# Mutating an antibody Fv against an anti-sigma factor antagonist

The target was an anti-sigma factor antagonist from Actinocrispum wychmicini, or possibly one domain of it. The site was mostly helical, with adjoining strands and loops, and mixed hydrophobic side chains with acidic and basic ones.

Target sequence: MVSDGEALLLRYRVAPDVDATIVHVTGEIDLSTSTTFADAMTHALAGRTSVVVVDLEDVTFMGSIGLGQLVKAHDRAARSQRFLRIADGTAAAHRAIEVSGLDQVLSVFATVDDAIAG

Starting Fv: VH: QVQLPESGPRLVKPSETLSLTCSVSGEDINRGYSSFTWIRQHPGKGLEWIGNILYDGQTKYSPSLKTRLTISIDTSKNQFYLRLNSATAADTAVYYCARVGFKLMEDGQVPVFKFVWGQGTTVTVSS VL: DIVMTQSPLSLPVTPGEPASISCRSSQSLVTPNGVNRLDWYLQKPGQSPQLLIYLASNRASGVPDRFSGSGSGTYFTLKISRVEAEDVGVYYCMQRLQPPYTFGQGTKVEIK

Predicted structure:
């Protein structure tokens, strides 16, 4: 029986850049991993940089709860006069954002380097 | 209830700057899950998209207007703006501001897409 | 610029009957992820436009279920299953694939 997926279904790491904080997210974002993704957003926003980049390039699934958590993180950044930018690549996260129409309000970029540059 | 009254001069002389204000009520535009759009409707014709602006100041402009066009936002006044330099008679239209955004939903639900238009303001460019 | 062409431009209707409006684009509106970037709006007499359908088939909040959208690529259809008197006005399709975002010419729906 394989159970390693529950502990590794979603992971993240927060990395500094010169004037940005980058949170790299890997795995699946759904109801079962929503606490981990909420935690990732909290840690990404804990610093003081004016730009926060959410790197979703390695996200393999993004469900509706993840989209809602992303919108909440975006609102939190805006309230603190910071910019939350999303690097979603061409994979699952990008499709989820497109299908929902959230690309009309979220700052979305193909790569982390593009998101940092603005 | 979000409302988007447009305001500005109704008559603009050729070569002058067309300037419009969209005042937002019922929502704090400092919230990051909305974006704002200008659209115009020429006399007796259909709709023309002008451009939009996100909370963070990112803009997309119609290429035909881009060299004359500035869209900007002032969160302290809860307003966003249209400036179109070097006006000509071809700029005569009803100008609409619009808001697109999402309502936060309960966990597990897709955020609900919402779109609100202002009532429109007529601008005439004439000598 | 992507050209959007609507048909018909004028659509007299009888209340209670179905109505259908088509919209063609000069190039495909589908993204690499299979999303069709086509929206439908209604401008009722004396009012500003309002969103009916986004991304080809999704009803906007508060839009009655008698409105439905379908289609893919370069050809899209808006259907009203049972027209009501309040449905009169000018219907527009708009592509949102690339700037400048462009509208069709409009279809005026009115009661016979």
């Amino acid at each position: 029986m394989v159970s390693d997926g529950e502990a590794l279904l979603l992971r993240y790491r927060v990395a500094p850049d010169v004037d940005a904080t980058i949170v790299h997210v890997t795995g699946e974002i759904d109801l079962s991993t929503s606490t981990t993704f909420a935690d990732a957003m909290t840690h990404a926003l804990a610093g003081r940089t004016s730009v926060v980049v959410v790197d979703l390039e390695d996200v393999t699934f993004m469900g509706s709860i993840g989209l809602g958590q992303l919108v909440k993180a975006h609102d939190r950044a805006a309230r603190s006069q910071r910019f939350l930018r999303i690097a979603d690549g061409t994979a699952a996260a990008h499709r989820a954002i497109e299908v929902s129409g959230l690309d009309q309000v979220l700052s979305v970029f193909a790569t982390v380097d593009d998101a940092i540059a603005g | 209830q979000v409302q988007l009254p447009e305001s500005g001069p109704r008559l603009v002389k050729p070569s002058e700057t067309l300037s419009l204000t969209c005042s937002v009520s019922g929502e704090d535009i400092n919230r990051g899950y909305s974006s704002f759009t200008w659209i115009r409707q020429h006399p007796g014709k259909g709709l023309e998209w002008i451009g939009n602006i996100l909370y963070d100041g990112q803009t997309k402009y119609s290429p035909s207007l881009k060299t004359r066009l500035t869209i900007s936002i002032d969160t302290s006044k809860n307003q966003f703006y249209l400036r179109l330099n070097s006006a000509t008679a071809a700029d005569t239209a009803v100008y609409y501001c619009a808001r697109v955004g999402f309502k936060l939903m309960e966990d597990g639900q897709v955020p609900v897409f919402k779109f609100v238009w202002g009532q429109g303001t007529t601008v005439t460019v004439s000598s | 610029d992507i050209v959007m062409t609507q048909s018909p431009l004028s659509l007299p209707v009888t209340p209670g009957e179905p109505a259908s409006i088509s919209c063609r684009s000069s190039q495909s509106l589908v993204t690499p992820n299979g999303v069709n970037r086509l929206d439908w709006y209604l401008q009722k007499p004396g009012q500003s436009p309002q969103l009916l359908i986004y991304l080809a088939s999704n009803r906007a909040s508060g839009v009655p279920d008698r409105f439905s959208g379908s289609g893919s690529g370069t050809y899209f259809t808006l259907k009203i299953s049972r027209v009501e008197a309040e449905d009169v006005g000018v219907y527009y399709c708009m592509q949102r694939l690339q700037p400048p975002y462009t509208f069709g010419q409009g279809t005026k729906v009115e009661i016979k």

Binder residues are marked VH or VL and numbered sequentially along each chain; unmarked residues are the target's. All structures and changes in binding were computed, not measured.

## CDR-H2 and the target's strands

Step 1, VH Asp56→Asn with VH Gln58→Glu, was predicted to be beneficial. VH Asn56 gave up a hydrogen bond to Ser107 but lay against His74 and Ala78 as well as Phe83. VH Glu58 kept its own bond to Ser107, touched Phe83 and formed a salt bridge with Arg85. Either the charge pairing or the broader packing may have helped, and both mutations entered the running best.

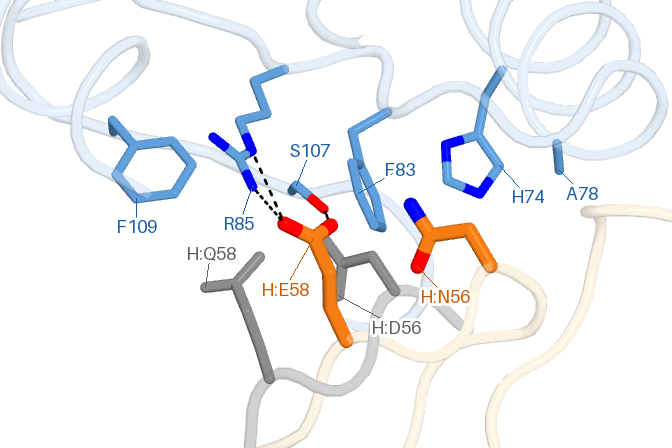
VH Asp56→Asn and VH Gln58→Glu near His74, Phe83, Arg85 and Ser107, with old side chains gray, new ones orange and target residues blue. In every panel, a dashed line is a polar contact in that particular model; the description keeps to bonds found in a majority of the models.

## The VH loops and CDR-L1

Step 2, VH Gly32→Leu with VL Val35→His, ranked far lower. VH Leu32 lost the glycine's backbone hydrogen bond to Asp75. VL His35 gained a hydrogen bond to Glu98, but nearby VL Asn33 lost its backbone bond to Arg95. Glycine permits backbone shapes that leucine disfavors, which could explain part of the cost.

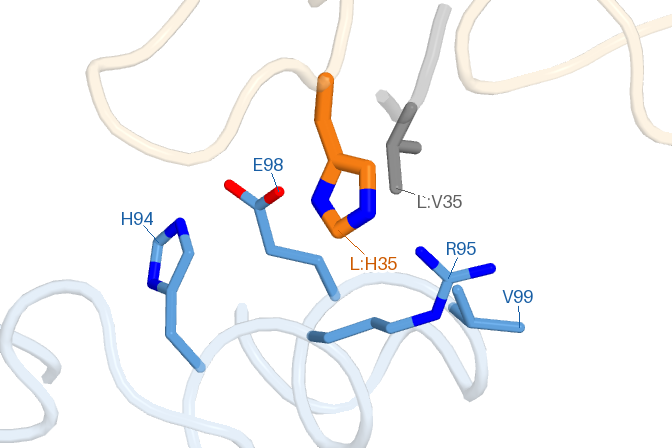
VL Val35→His beside His94, Arg95, Glu98 and Val99.

In step 3, VH Glu58→Asp and VH Phe102→Asn made the modelled interaction much weaker. The aspartate preserved the glutamate's contacts, including the salt bridge. The phenylalanine had covered Gly101, Leu102 and Val105, whereas the small, polar asparagine reached only Leu102. Lost hydrophobic cover seemed the likelier cause.

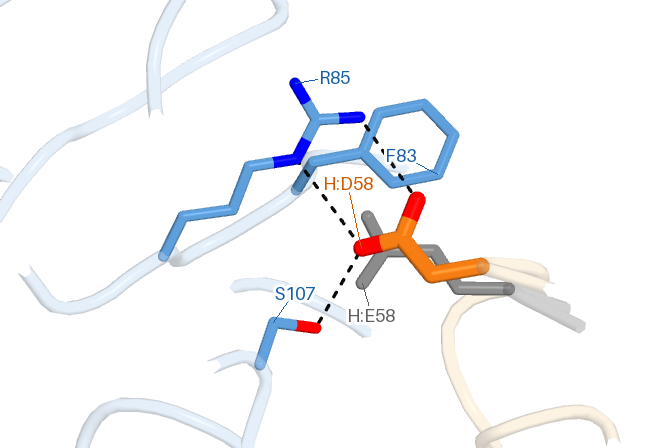
VH Glu58→Asp with Phe83, Arg85 and Ser107.

Step 4 combined VH Glu58→Gln with VH Val110→Pro and was far inferior by the score. The neutral glutamine no longer engaged Phe83, Arg85 or Ser107, while proline still touched Ser64, as valine had. VH Ser35 and VH Leu54 also left Val105, suggesting a disturbance beyond the missing salt bridge.

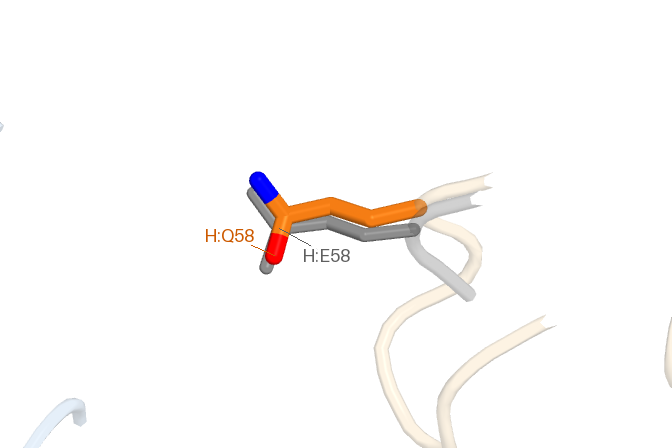
VH Glu58→Gln, with the old binder superimposed on the new pose.

Step 5, VH Tyr33→Ala with VH Gly108→Ser, was predicted to be deleterious. Alanine retained contact with Val71 and added Val105, while serine, like the glycine before it, only grazed the target. VH Ser35 lost its hydrogen bond to the Gln104 backbone, but other contacts appeared, leaving no clear explanation.

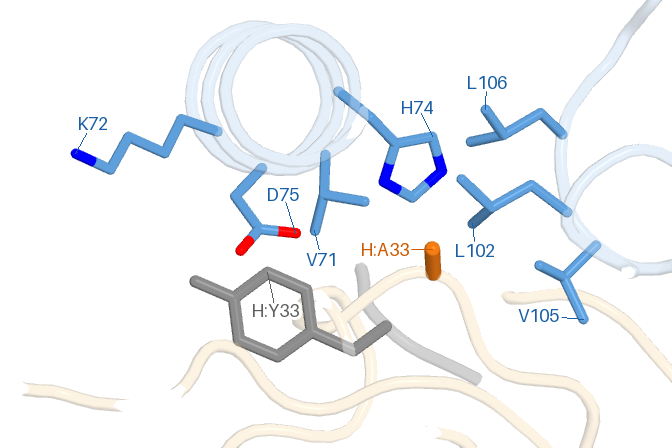
VH Tyr33→Ala near Val71, Asp75 and Val105.

Step 6, VL Thr31→Ser with VL Asn33→Ala, was predicted to strengthen binding. Serine shed the threonine's packing against Glu98 but kept the hydrogen bond. Alanine preserved the packing and backbone bond with Arg95 and added contact with His94. Smaller side chains may have let the loop settle against this helix. Both mutations joined the running best.

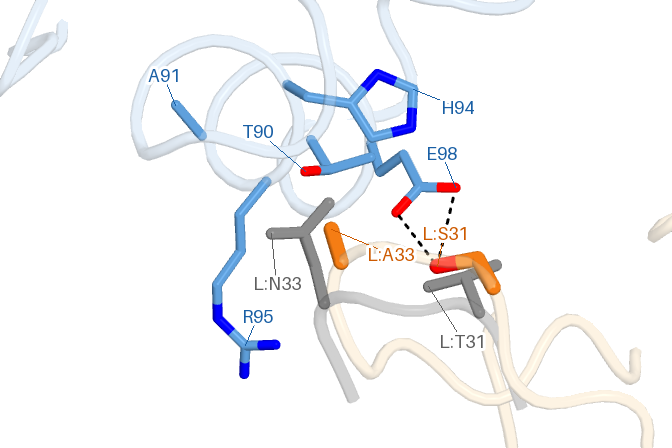
VL Thr31→Ser and VL Asn33→Ala beside His94, Arg95 and Glu98.

## The acidic patch and its hydrophobic neighbors

Step 7, VL Val35→Asn with VL Leu55→Lys, ranked much lower. Asparagine hydrogen-bonded to Glu98 but dropped the valine's contact with Arg95. Lysine replaced the leucine's packing against Val99 with hydrogen bonds to the Glu98 and Val99 backbones. VL Arg96 also lost Asp103 and Gln104. The new polar bonds apparently could not repay the lost packing and salt bridge.

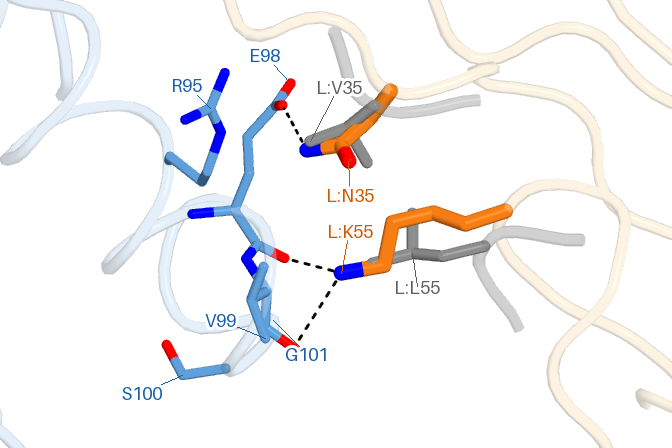
VL Val35→Asn and VL Leu55→Lys around Arg95, Glu98 and Val99.

In step 8, VH Leu54→Asp and VH Phe102→Met were predicted to be strongly deleterious. The leucine had rested against Val105 and Ser107, and the phenylalanine against Gly101, Leu102 and Val105. The variant could not be placed reliably, so its contacts were unknown. A carboxylate beside Val105 and the loss of the ring were both plausible liabilities.

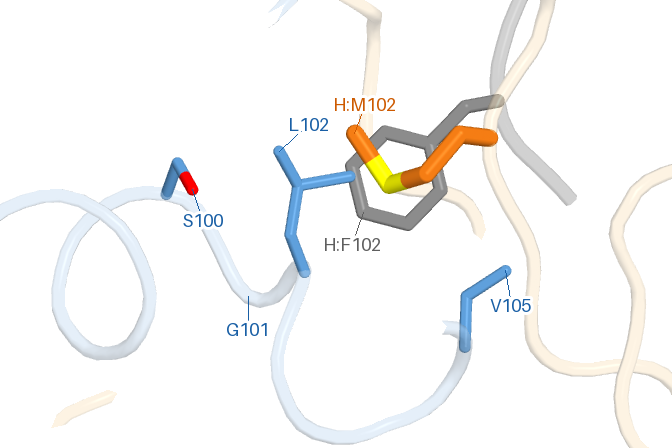
VH Phe102→Met with Ser100, Gly101, Leu102 and Val105.

Step 9, VH Arg31→Lys with VL Arg37→Pro, weakened the modelled interaction. Neither new residue held a lasting contact. VH Arg31 had merely sat near the similarly positive Arg79, but VL Arg37 had formed salt bridges with Glu98 and Asp103, probably the greater loss.

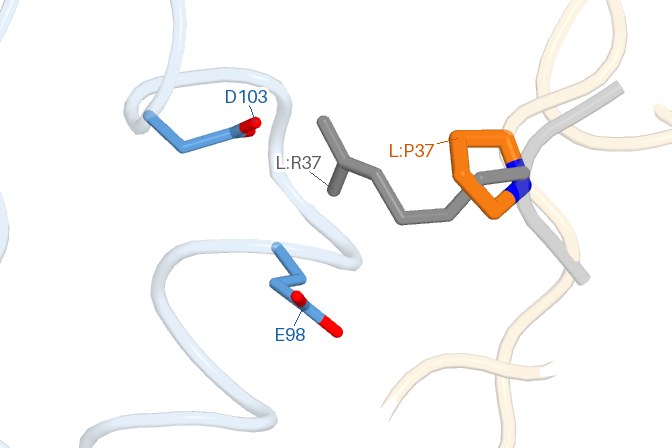
VL Arg37→Pro with Glu98 and Asp103.

Step 10 paired VL Arg37→Lys with VL Leu55→Tyr and was inferior by the score. Lysine kept the bridges to Glu98 and Asp103, although VL Arg96 lost its own to Asp103. Tyrosine gave up the leucine's contact with Val99 and only brushed the surface. Conserving the charge was not enough in this pairing, perhaps because the ring fitted poorly.

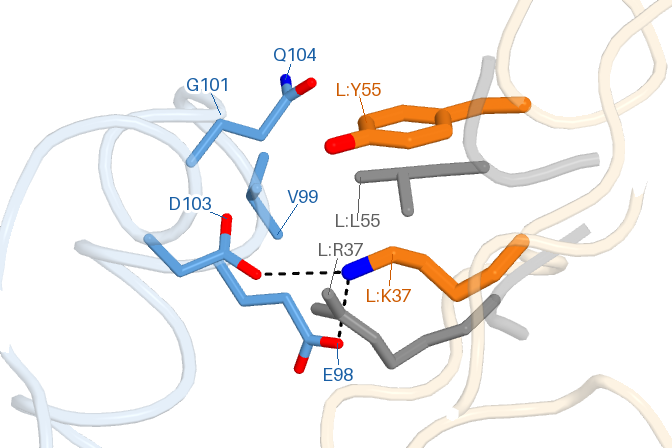
VL Arg37→Lys and VL Leu55→Tyr near Glu98, Val99 and Asp103.

Step 11, VH Tyr33→Trp with VH Leu54→Gly, was predicted to weaken binding. Tryptophan met Val71 and Asp75, as tyrosine had. Glycine, lacking a side chain, left Val105 and Ser107, which pointed to the missing leucine as the more probable cause.

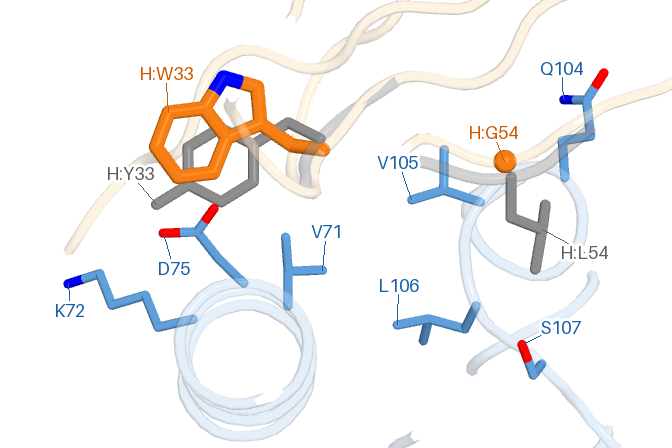
VH Tyr33→Trp and VH Leu54→Gly with Val71, Asp75, Val105 and Ser107.

## Charged residues across the site

Step 12, VH Arg31→Asn with VL Arg37→Tyr, ranked far below the running best. No trustworthy binding geometry emerged. The mutations removed a positive charge near Arg79 and another that had paired with Glu98 and Asp103. As in step 9, the latter loss may have mattered more.

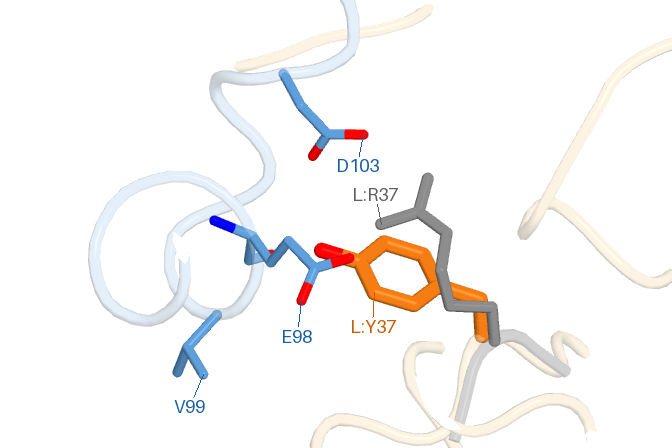
VL Arg37→Tyr near Glu98, Val99 and Asp103, with the variant overlaid on the earlier design's pose.

With VH Arg31→Glu and VL Ser31→Lys in step 13, the modelled interaction became much weaker. Glutamate turned the potential repulsion from Arg79 into a salt bridge, and lysine replaced the serine's hydrogen bond to Glu98 with another bridge. Meanwhile VH Tyr33 left Asp75 and VL Ala33 left His94. These contacts did not readily explain so large a drop.

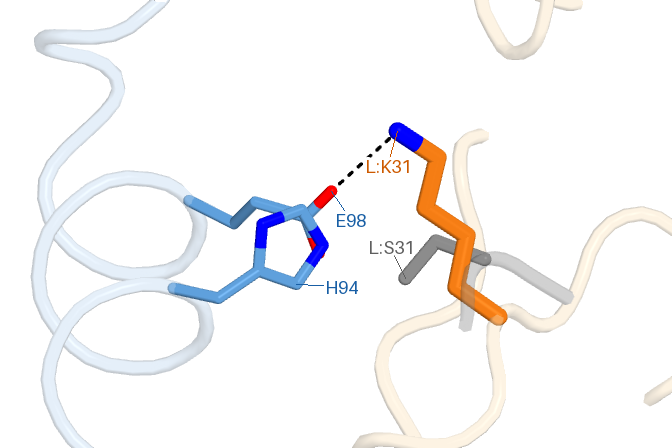
VL Ser31→Lys beside His94 and Glu98.

Step 14, VH Glu58→Thr with the framework mutation VL Tyr54→Arg, ranked lower. Arginine hydrogen-bonded to the backbone of Val99, a residue the tyrosine had only skimmed. The short, neutral threonine lost Phe83, Arg85 and Ser107, consistent with a need for an acidic side chain there.

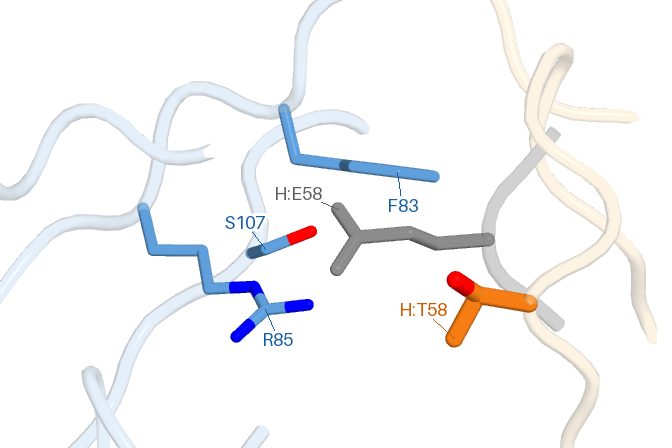
VH Glu58→Thr with Phe83, Arg85 and Ser107.

## The whole interface

The overall best came from step 6 and carried VH Asp56→Asn, VH Gln58→Glu, VL Thr31→Ser and VL Asn33→Ala. It ranked far higher than the start, with a confidently predicted interface.

Its sequence: VH: QVQLPESGPRLVKPSETLSLTCSVSGEDINRGYSSFTWIRQHPGKGLEWIGNILYNGETKYSPSLKTRLTISIDTSKNQFYLRLNSATAADTAVYYCARVGFKLMEDGQVPVFKFVWGQGTTVTVSS VL: DIVMTQSPLSLPVTPGEPASISCRSSQSLVSPAGVNRLDWYLQKPGQSPQLLIYLASNRASGVPDRFSGSGSGTYFTLKISRVEAEDVGVYYCMQRLQPPYTFGQGTKVEIK

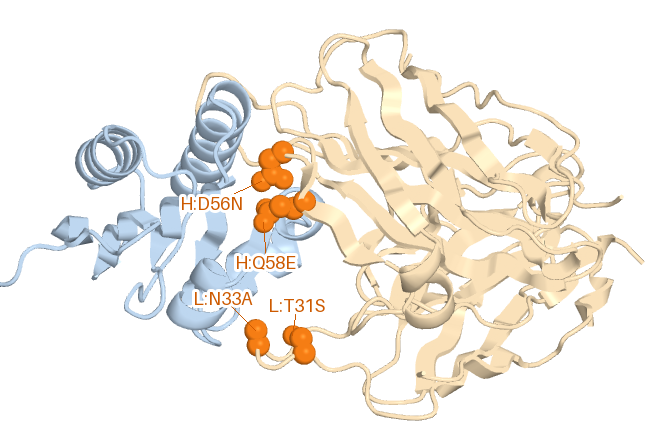
The final complex, with the target pale blue, the binder pale orange and side chains differing from the start as orange spheres.

Because mutations came in pairs, preferences at single positions remained inferences. The predictions favored hydrophobic bulk at VH Phe102 and VH Leu54 around Val105, and aliphatic side chains at VL Val35 and VL Leu55 along the Arg95–Val99 stretch. They favored positive VL Arg37 and VL Arg96 at the acidic patch of Glu98 and Asp103, and negative VH Glu58 opposite Arg85, with neutral VH Asn56 nearby. Small residues appeared to suit VH Gly32, VL Ser31 and VL Ala33.

The predictions disfavored pairs that shrank the hydrophobic anchors or made them polar, removed those complementary charges, or enlarged the small loop residues. Extra hydrogen bonds or salt bridges were no guarantee of a higher rank when existing packing was lost.